The target is a MoaD/ThiS family protein from a Gammaproteobacteria bacterium.

Target sequence: MQVAVTGLLCTAVNGAASINIEADTIRELLRKLVERYPKFEPLLDAGVAVVINGEIFRDNWSEPIPAGAEVVLMPRIQGG

Starting binder sequence: PSELVRRFERELEEAVREARRIGDREEGYRAVLRTAERIKDRIREAHEESEDPRERRLLARLQDRALDIYARHHRKLWEYRQRLAAQ

Predicted structure:
Amino acid sequence: MQVAVTGLLCTAVNGAASINIEADTIRELLRKLVERYPKFEPLLDAGVAVVINGEIFRDNWSEPIPAGAEVVLMPRIQGG
Amino acid sequence: PSELVRRFERELEEAVREARRIGDREEGYRAVLRTAERIKDRIREAHEESEDPRERRLLARLQDRALDIYARHHRKLWEYRQRLAAQ
């Protein structure tokens, strides 16, 4: 599955606009991202939002990812 | 509220209005996605530079609005492409 990475998050993947990764839930996706790209860990701790087929998720990491989904990761300011 | 927060608000609102003027369903959605993505990054940069706690809270809330606008128009684009694939 192609995952688009936006803004500050691109620095963790050496400037790539998207990456190919397989995951069944948001939690699995984020875990695999950190395993592949360790620089993601502090960026995820700072805050992210995950958009799946136009639905935004800010905290429900057990959410399933449908097959063929369009996924976008965006940095998010926490504490607001 | 700072003039900076109002400026970002105006830019975001103008992008949505321009998409409606374009009238092209796909082109308009893509224009909002590009603008919301750019504005959310500018808001984050301003938030990092601000020393005023009130301004920082307003910037954080405005960024959340930009993320919601992004998601809504991403959904509209996704639905449009699904309809095309079904025909």
């Amino acid at each position: 599955m192609q995952v688009a990475v936006t803004g500050l998050l691109c620095t963790a993947v050496n400037g790539a606009a998207s990456i190919n990764i397989e995951a069944d839930t948001i939690r699995e996706l984020l875990r695999k991202l950190v395993e592949r790209y360790p620089k993601f860990e502090p960026l995820l701790d700072a805050g992210v939002a995950v958009v799946i087929n136009g639905e935004i998720f800010r905290d429900n990491w057990s959410e399933p990812i449908p097959a063929g989904a369009e996924v976008v990761l965006m940095p998010r300011i926490q504490g607001g | 509220p700072s003039e900076l927060v109002r400026r970002f608000e105006r830019e975001l609102e103008e992008a949505v209005r321009e998409a409606r003027r374009i009238g092209d369903r796909e082109e308009g959605y893509r224009a909002v996605l590009r603008t919301a993505e750019r504005i959310k990054d500018r808001i984050r940069e301003a938030h990092e530079e601000s020393e005023d706690p009130r301004e920082r809270r307003l910037l954080a809330r405005l960024q959340d609005r930009a993320l919601d606008i992004y998601a809504r128009h991403h959904r509209k684009l996704w639905e449009y492409r699904q309809r095309l694939a079904a025909q």

All structures and binding outcomes here are computational predictions, and none has been measured.

## Candidate 1: Leu59Phe and Leu67Val

Both mutations lie in the binder's third helix, where Leu59 grazes target Ile77 and Leu67 rests against target Met74 and Arg76. Predicted affinity is severely compromised, so the starting sequence remains the working design. No reliable bound arrangement emerges. The shorter valine may underfill leucine's space, but either mutation could be responsible.

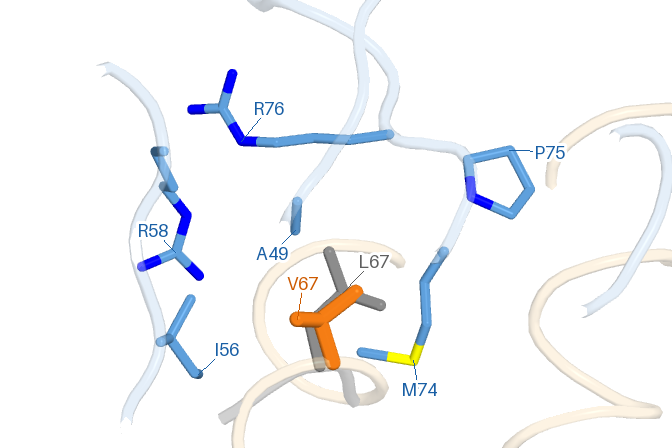
Leu67Val near target Met74 and Arg76, with the old side chain in gray, the new one in orange and target residues in blue. Here and below, any dashes link polar atoms that lie close in one sampled model; some don't hold up in repeat predictions, and the text doesn't count them.

## Candidate 2: Glu37Lys and Arg44His

In the binder's second helix, Glu37 touches target Thr6, and Arg44 lies against target Leu8 and Pro75. The pair is expected to weaken binding and is dropped. Lys37 still meets Thr6, while His44 contacts target Pro75, Arg76 and Ile77 but misses Leu8. Uncovering that hydrophobic residue may be costly, though the charge reversal at 37 could also matter.

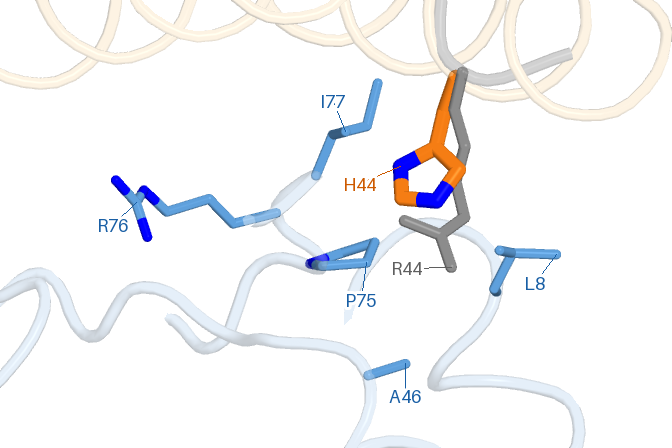
Arg44His with target Leu8, Pro75, Arg76 and Ile77.

## Candidate 3: Asp64Phe and Leu67Phe

Binder Asp64 forms salt bridges with target Arg58 and Arg76, plus a backbone hydrogen bond with Arg58. Nearby, binder Leu67 contacts target Met74 and Arg76. Modelling places this candidate far below the working design, with no dependable binding geometry. Phenylalanine cannot supply aspartate's charge, and two rings may crowd the site; their effects are not separated here.

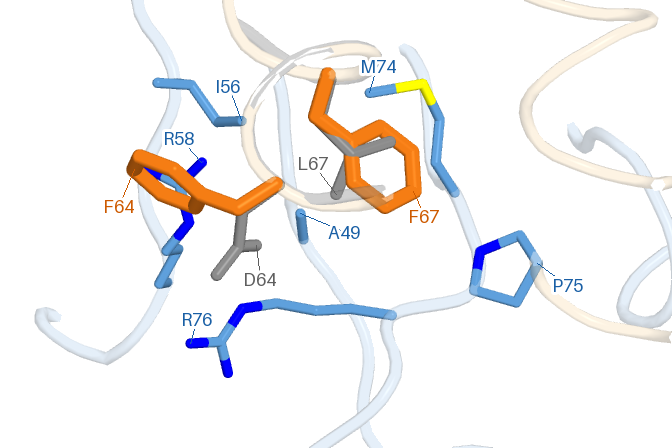
Asp64Phe and Leu67Phe laid onto the earlier design's pose, near target Arg58, Met74 and Arg76.

## Candidate 4: Leu67Ile

This mutation swaps binder Leu67, which sits against target Met74 and Arg76, for its isomer. Computed affinity is reduced, and leucine stays. Ile67 keeps those neighbors and adds target Ile56, but binder Asp64 loses its backbone hydrogen bond with target Arg58. Branching closer to the backbone probably disturbs the fit, suggesting that shape matters here as well as hydrophobicity.

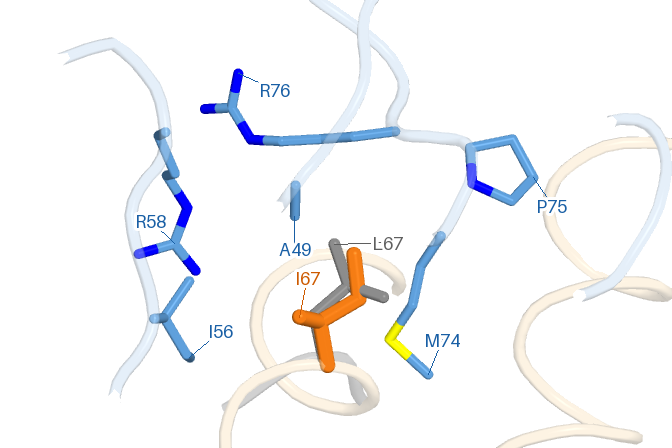
Leu67Ile among target Ile56, Arg58, Met74 and Arg76.

## Candidate 5: His47Phe

His47, in the binder's second helix, leans on target Ile77. The mutation is predicted to leave binding about as it is, and is not adopted. Phe47 touches the same isoleucine. Either ring apparently offers an adequate surface, with little need for histidine's polar atoms.

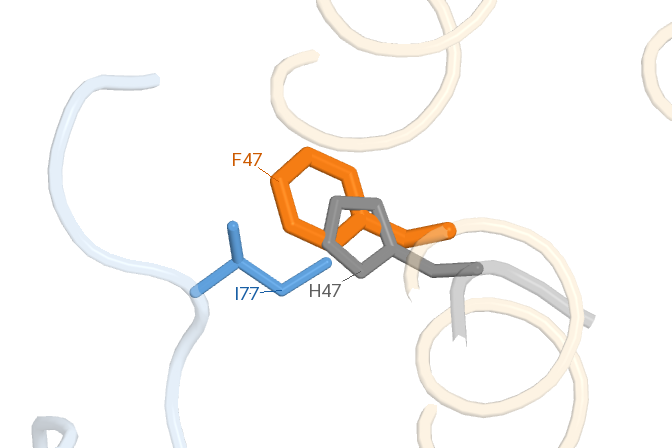
His47Phe beside target Ile77.

## Candidate 6: Asp41Ser and Asp68Lys

Binder Asp41 only brushes target Gly7, whereas binder Asp68 forms a salt bridge with target Arg58. The prediction puts the pair below the working design, which stands. Ser41 has no lasting contact, and Lys68 touches target Ile56 while bringing positive charge close to Arg58. Binder Asp64 also loses its salt bridge with target Arg76. Replacing attraction with repulsion is the likeliest cause, although Asp68Lys is not tested alone.

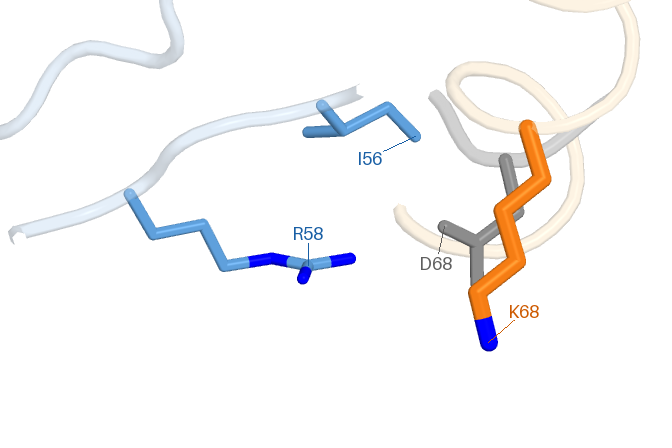
Asp68Lys with target Ile56 and Arg58.

## Candidate 7: Arg44Tyr, Gln63Tyr and Arg75Ser

Binder Arg44 contacts target Leu8 and Pro75. Binder Gln63 lies along target Arg76 and Ile77, hydrogen bonding to the latter's backbone. Binder Arg75 touches target Gly54 and bonds to the backbone of target Asn53. Predicted affinity is compromised, and all three mutations are discarded.

Tyr44 adds contact with Ile77, Tyr63 bonds to the Pro75 backbone in place of Ile77, and Ser75 loses the Asn53 bond. Binder Asp64 also gives up its salt bridge with Arg76 and its backbone bond with target Arg58. These polar losses may outweigh the added aromatic contact.

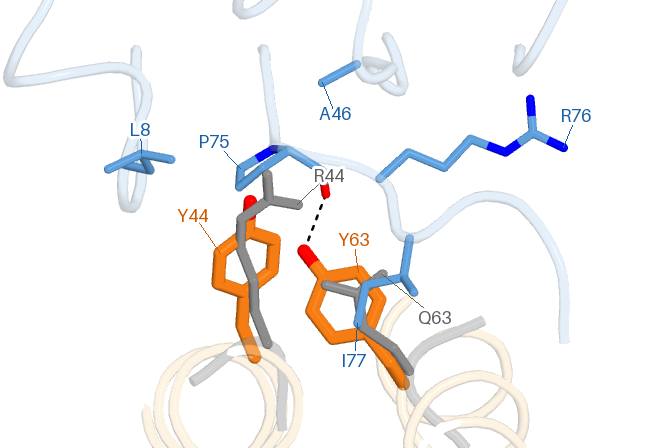
Arg44Tyr and Gln63Tyr around target Leu8, Pro75, Arg76 and Ile77.

## Candidate 8: Leu67Phe

Phenylalanine alone now replaces binder Leu67, the neighbor of target Met74 and Arg76. It is predicted to weaken binding sharply and is rejected. The model finds no convincing complex, probably because the rigid ring does not fit. This mutation would therefore be enough to account for the result of candidate 3.

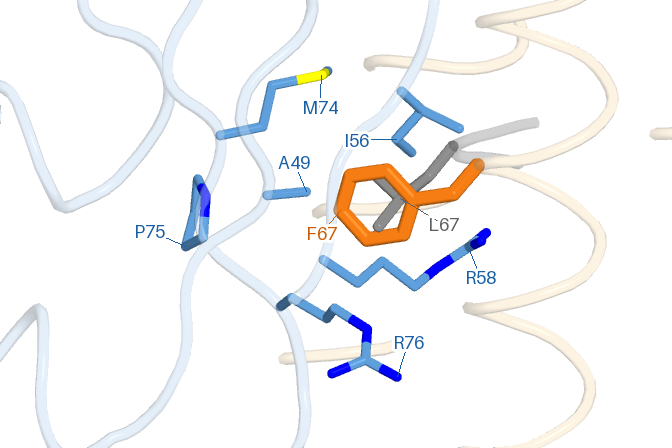
Leu67Phe near target Ile56, Met74 and Arg76.

## Candidate 9: Trp78Arg

Toward the end of the binder's third helix, Trp78 rests on target Asn53 and Glu70. Modelling places the candidate above the working design, and Arg78 is carried forward. Arginine keeps both contacts and adds a hydrogen bond to Asn53, although binder His74 and Arg75 lose their bonds to the target backbone. A flexible, positive hydrogen bond donor plausibly suits this polar, acidic patch better than a bulky ring.

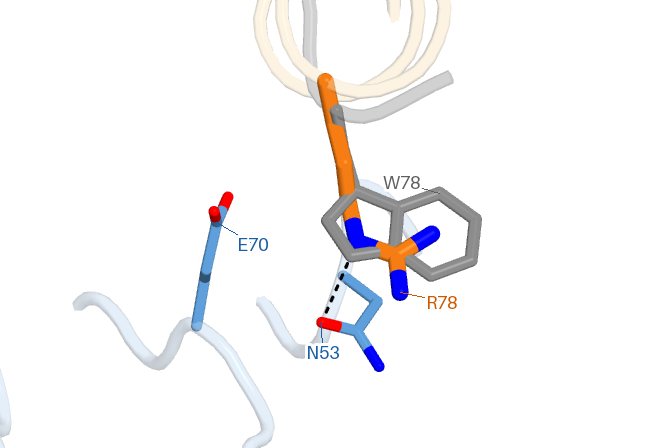
Trp78Arg beside target Asn53 and Glu70.

## Candidate 10: Leu67Trp

The largest side chain replaces binder Leu67 at its contact with target Met74 and Arg76. Expected affinity falls steeply, so the working design keeps leucine. As with phenylalanine, no trustworthy bound structure is obtained, consistent with a space too confined for aromatic rings.

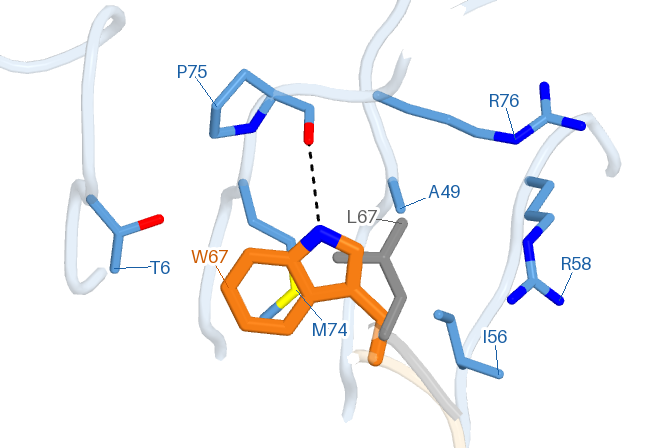
Leu67Trp near target Ile56, Arg58, Met74 and Arg76.

## Candidate 11: His47Tyr

Tyrosine replaces binder His47, whose ring touches target Ile77. The computed effect is to leave binding essentially unchanged, and histidine is retained. Tyr47 makes the same contact, and its hydroxyl finds no evident partner on the target.

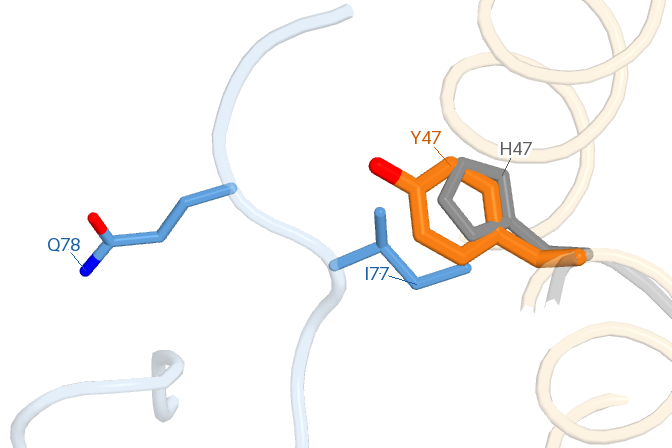
His47Tyr with target Ile77 and Gln78.

## Candidate 12: Arg44Leu and Leu58Glu

In the working design, binder Arg44 touches target Leu8, while binder Leu58 has no persistent target contact. The prediction puts this pair above the working design, and both mutations are kept. Leu44 reaches target Leu8, Pro75 and Ile77, and binder Gln63 gains a hydrogen bond to the Pro75 backbone. Glu58 stays out of the interface. Matching an aliphatic side chain to a hydrophobic patch is the natural explanation, but an indirect contribution from Glu58 cannot be excluded.

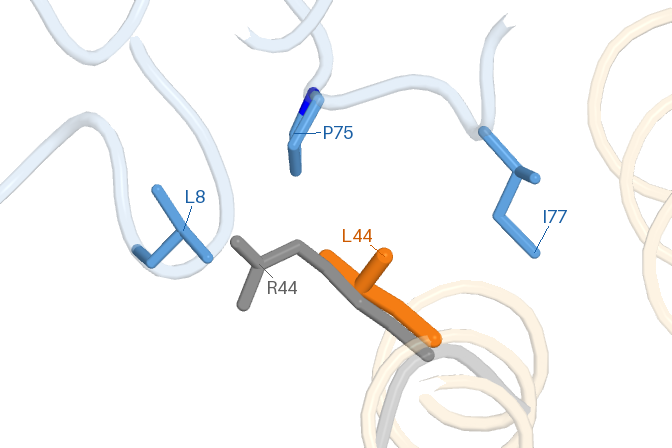
Arg44Leu among target Leu8, Pro75 and Ile77.

## Candidate 13: His47Tyr and Glu48Asn

Binder His47 contacts target Ile77, and its neighbor Glu48 makes no regular contact with the target. Predicted affinity is about the same, so neither mutation is taken up. Tyr47 again meets Ile77 and Asn48 remains unengaged, which fits a tolerant edge of the interface.

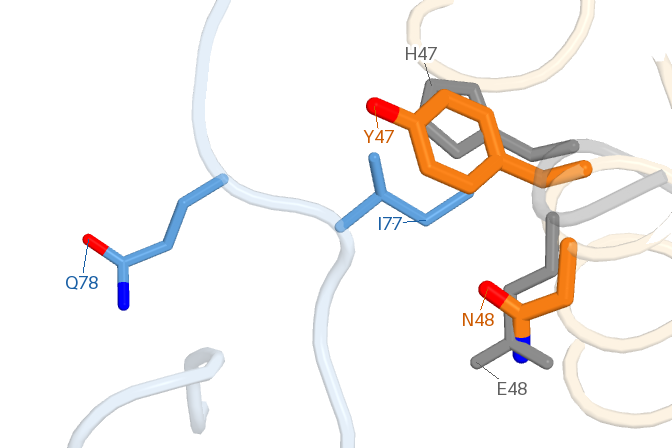
His47Tyr and Glu48Asn near target Ile77 and Gln78.

## Candidate 14: Leu44Ala and Leu59Lys

Binder Leu44 covers target Leu8, Pro75 and Ile77, while binder Leu59 just reaches Ile77. The pair is expected to weaken binding greatly and is set aside. Ala44 and Lys59 each only skim Ile77. Alanine is probably too short to cover the hydrophobic patch, though losing Leu59 might also unsettle the binder's own helices.

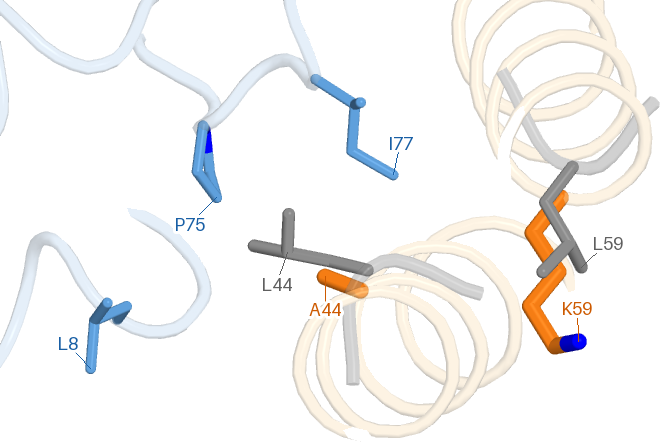
Leu44Ala and Leu59Lys with target Leu8, Pro75 and Ile77.

## Candidate 15: Glu37Ala, Lys40Ala and Leu62Val

Binder Glu37 touches target Thr6, and binder Lys40 hydrogen bonds to Thr6 and lies against target Met74. Binder Leu62 has no sustained target contact. Modelling places the candidate above the working design, which takes on all three mutations.

Ala37 only grazes Met74, and neither Ala40 nor Val62 engages the target. Elsewhere, binder Asp64 and His74 gain contact with target Arg58 and Gly54, respectively, while binder Leu44 leaves target Pro75. The contacts do not clearly explain the gain; alanine's preference for helices may contribute.

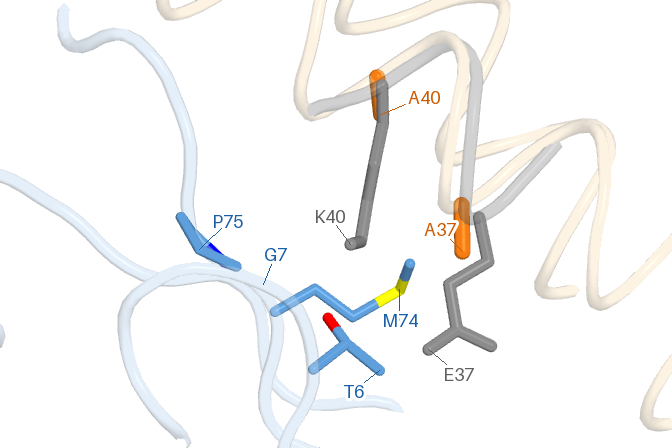
Glu37Ala and Lys40Ala near target Thr6 and Met74.

## Candidate 16: Ala71Tyr

Ala71, in the binder's third helix, nestles against target Val51 and Ile56. Computed affinity is heavily compromised, and alanine stays. Tyr71 keeps both neighbors and adds target Glu55, but binder Asp64 loses its backbone bond with target Arg58 and its salt bridge with target Arg76. The ring probably wedges the helix out of position.

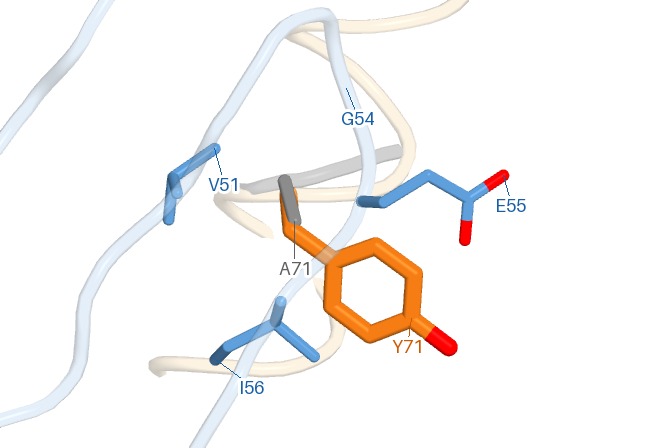
Ala71Tyr against target Val51, Glu55 and Ile56.

## Candidate 17: Asp41Met, Arg75Tyr and Arg78Ile

Binder Asp41 lightly touches target Gly7 and Pro75, binder Arg75 contacts target Gly54, and binder Arg78 hydrogen bonds to target Asn53. Together the mutations are predicted to weaken binding markedly, and none is kept.

Met41 spreads over target Gly7, Leu8 and Pro75, and Tyr75 stays on Gly54. Ile78 touches Asn53 and target Glu70 but cannot form the hydrogen bond. Losing that bond and two positive charges may outweigh the extra contact, though no single mutation can be blamed.

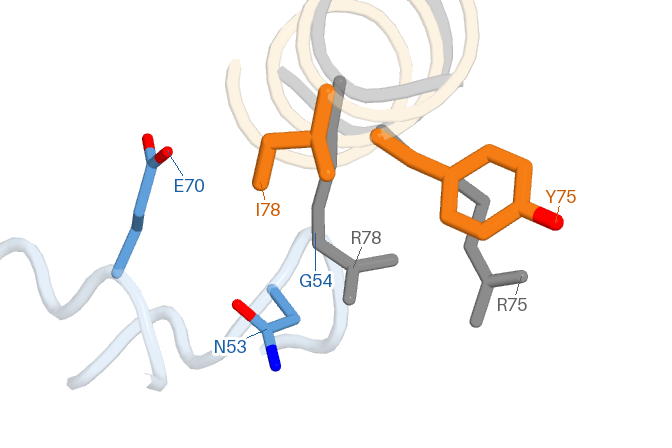
Arg75Tyr and Arg78Ile with target Asn53, Gly54 and Glu70.

## The resulting design

The best design is candidate 15, which carries Glu37Ala, Lys40Ala, Arg44Leu, Leu58Glu, Leu62Val and Trp78Arg. It is predicted to bind far better than the starting sequence, with a confidently modelled interface.

Final sequence: PSELVRRFERELEEAVREARRIGDREEGYRAVLRTAARIADRILEAHEESEDPRERRELARVQDRALDIYARHHRKLREYRQRLAAQ

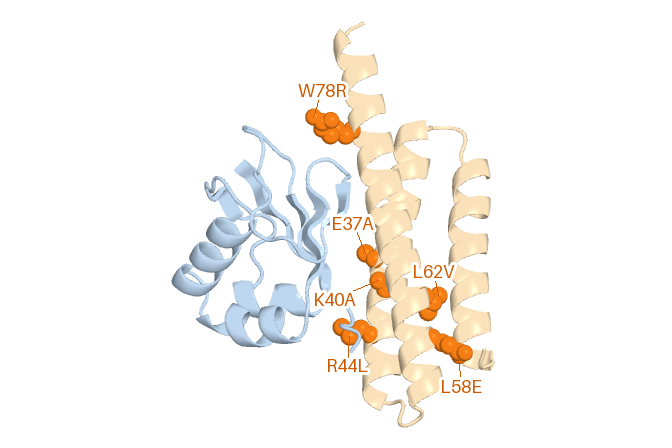
The final complex, with the target in pale blue, the binder in pale orange and side chains that differ from the start as orange spheres.

## What the target asks of a binder

The predictions favor a close-fitting hydrophobic center on the binder's third helix: leucine at 67 against target Met74 and Arg76, and a small residue at 71 against target Val51 and Ile56. Binder Tyr70, never varied, covers target Val72 and Met74. On the second helix, leucine at 44 appears to suit target Leu8 and Ile77, while histidine, phenylalanine and tyrosine serve about equally at 47. The long, charged side chains at 37 and 40 seem dispensable.

Around this center, the models favor complementary polar groups. Binder Asp64 pairs with target Arg58 and Arg76, binder Asp68 with Arg58, and binder Gln63 with the backbone of target Pro75 and Ile77. Arginine at 78 bonds to target Asn53, and the unvaried binder Arg81 pairs with target Glu70.

The predictions argue against aromatic or beta-branched residues at 67 and a bulky ring at 71. Less directly, since these came with other mutations, they disfavor positive charge at 68, alanine at 44 and a hydrophobic residue in place of Arg78. Added contact tends not to pay when it disturbs the polar network around binder Asp64.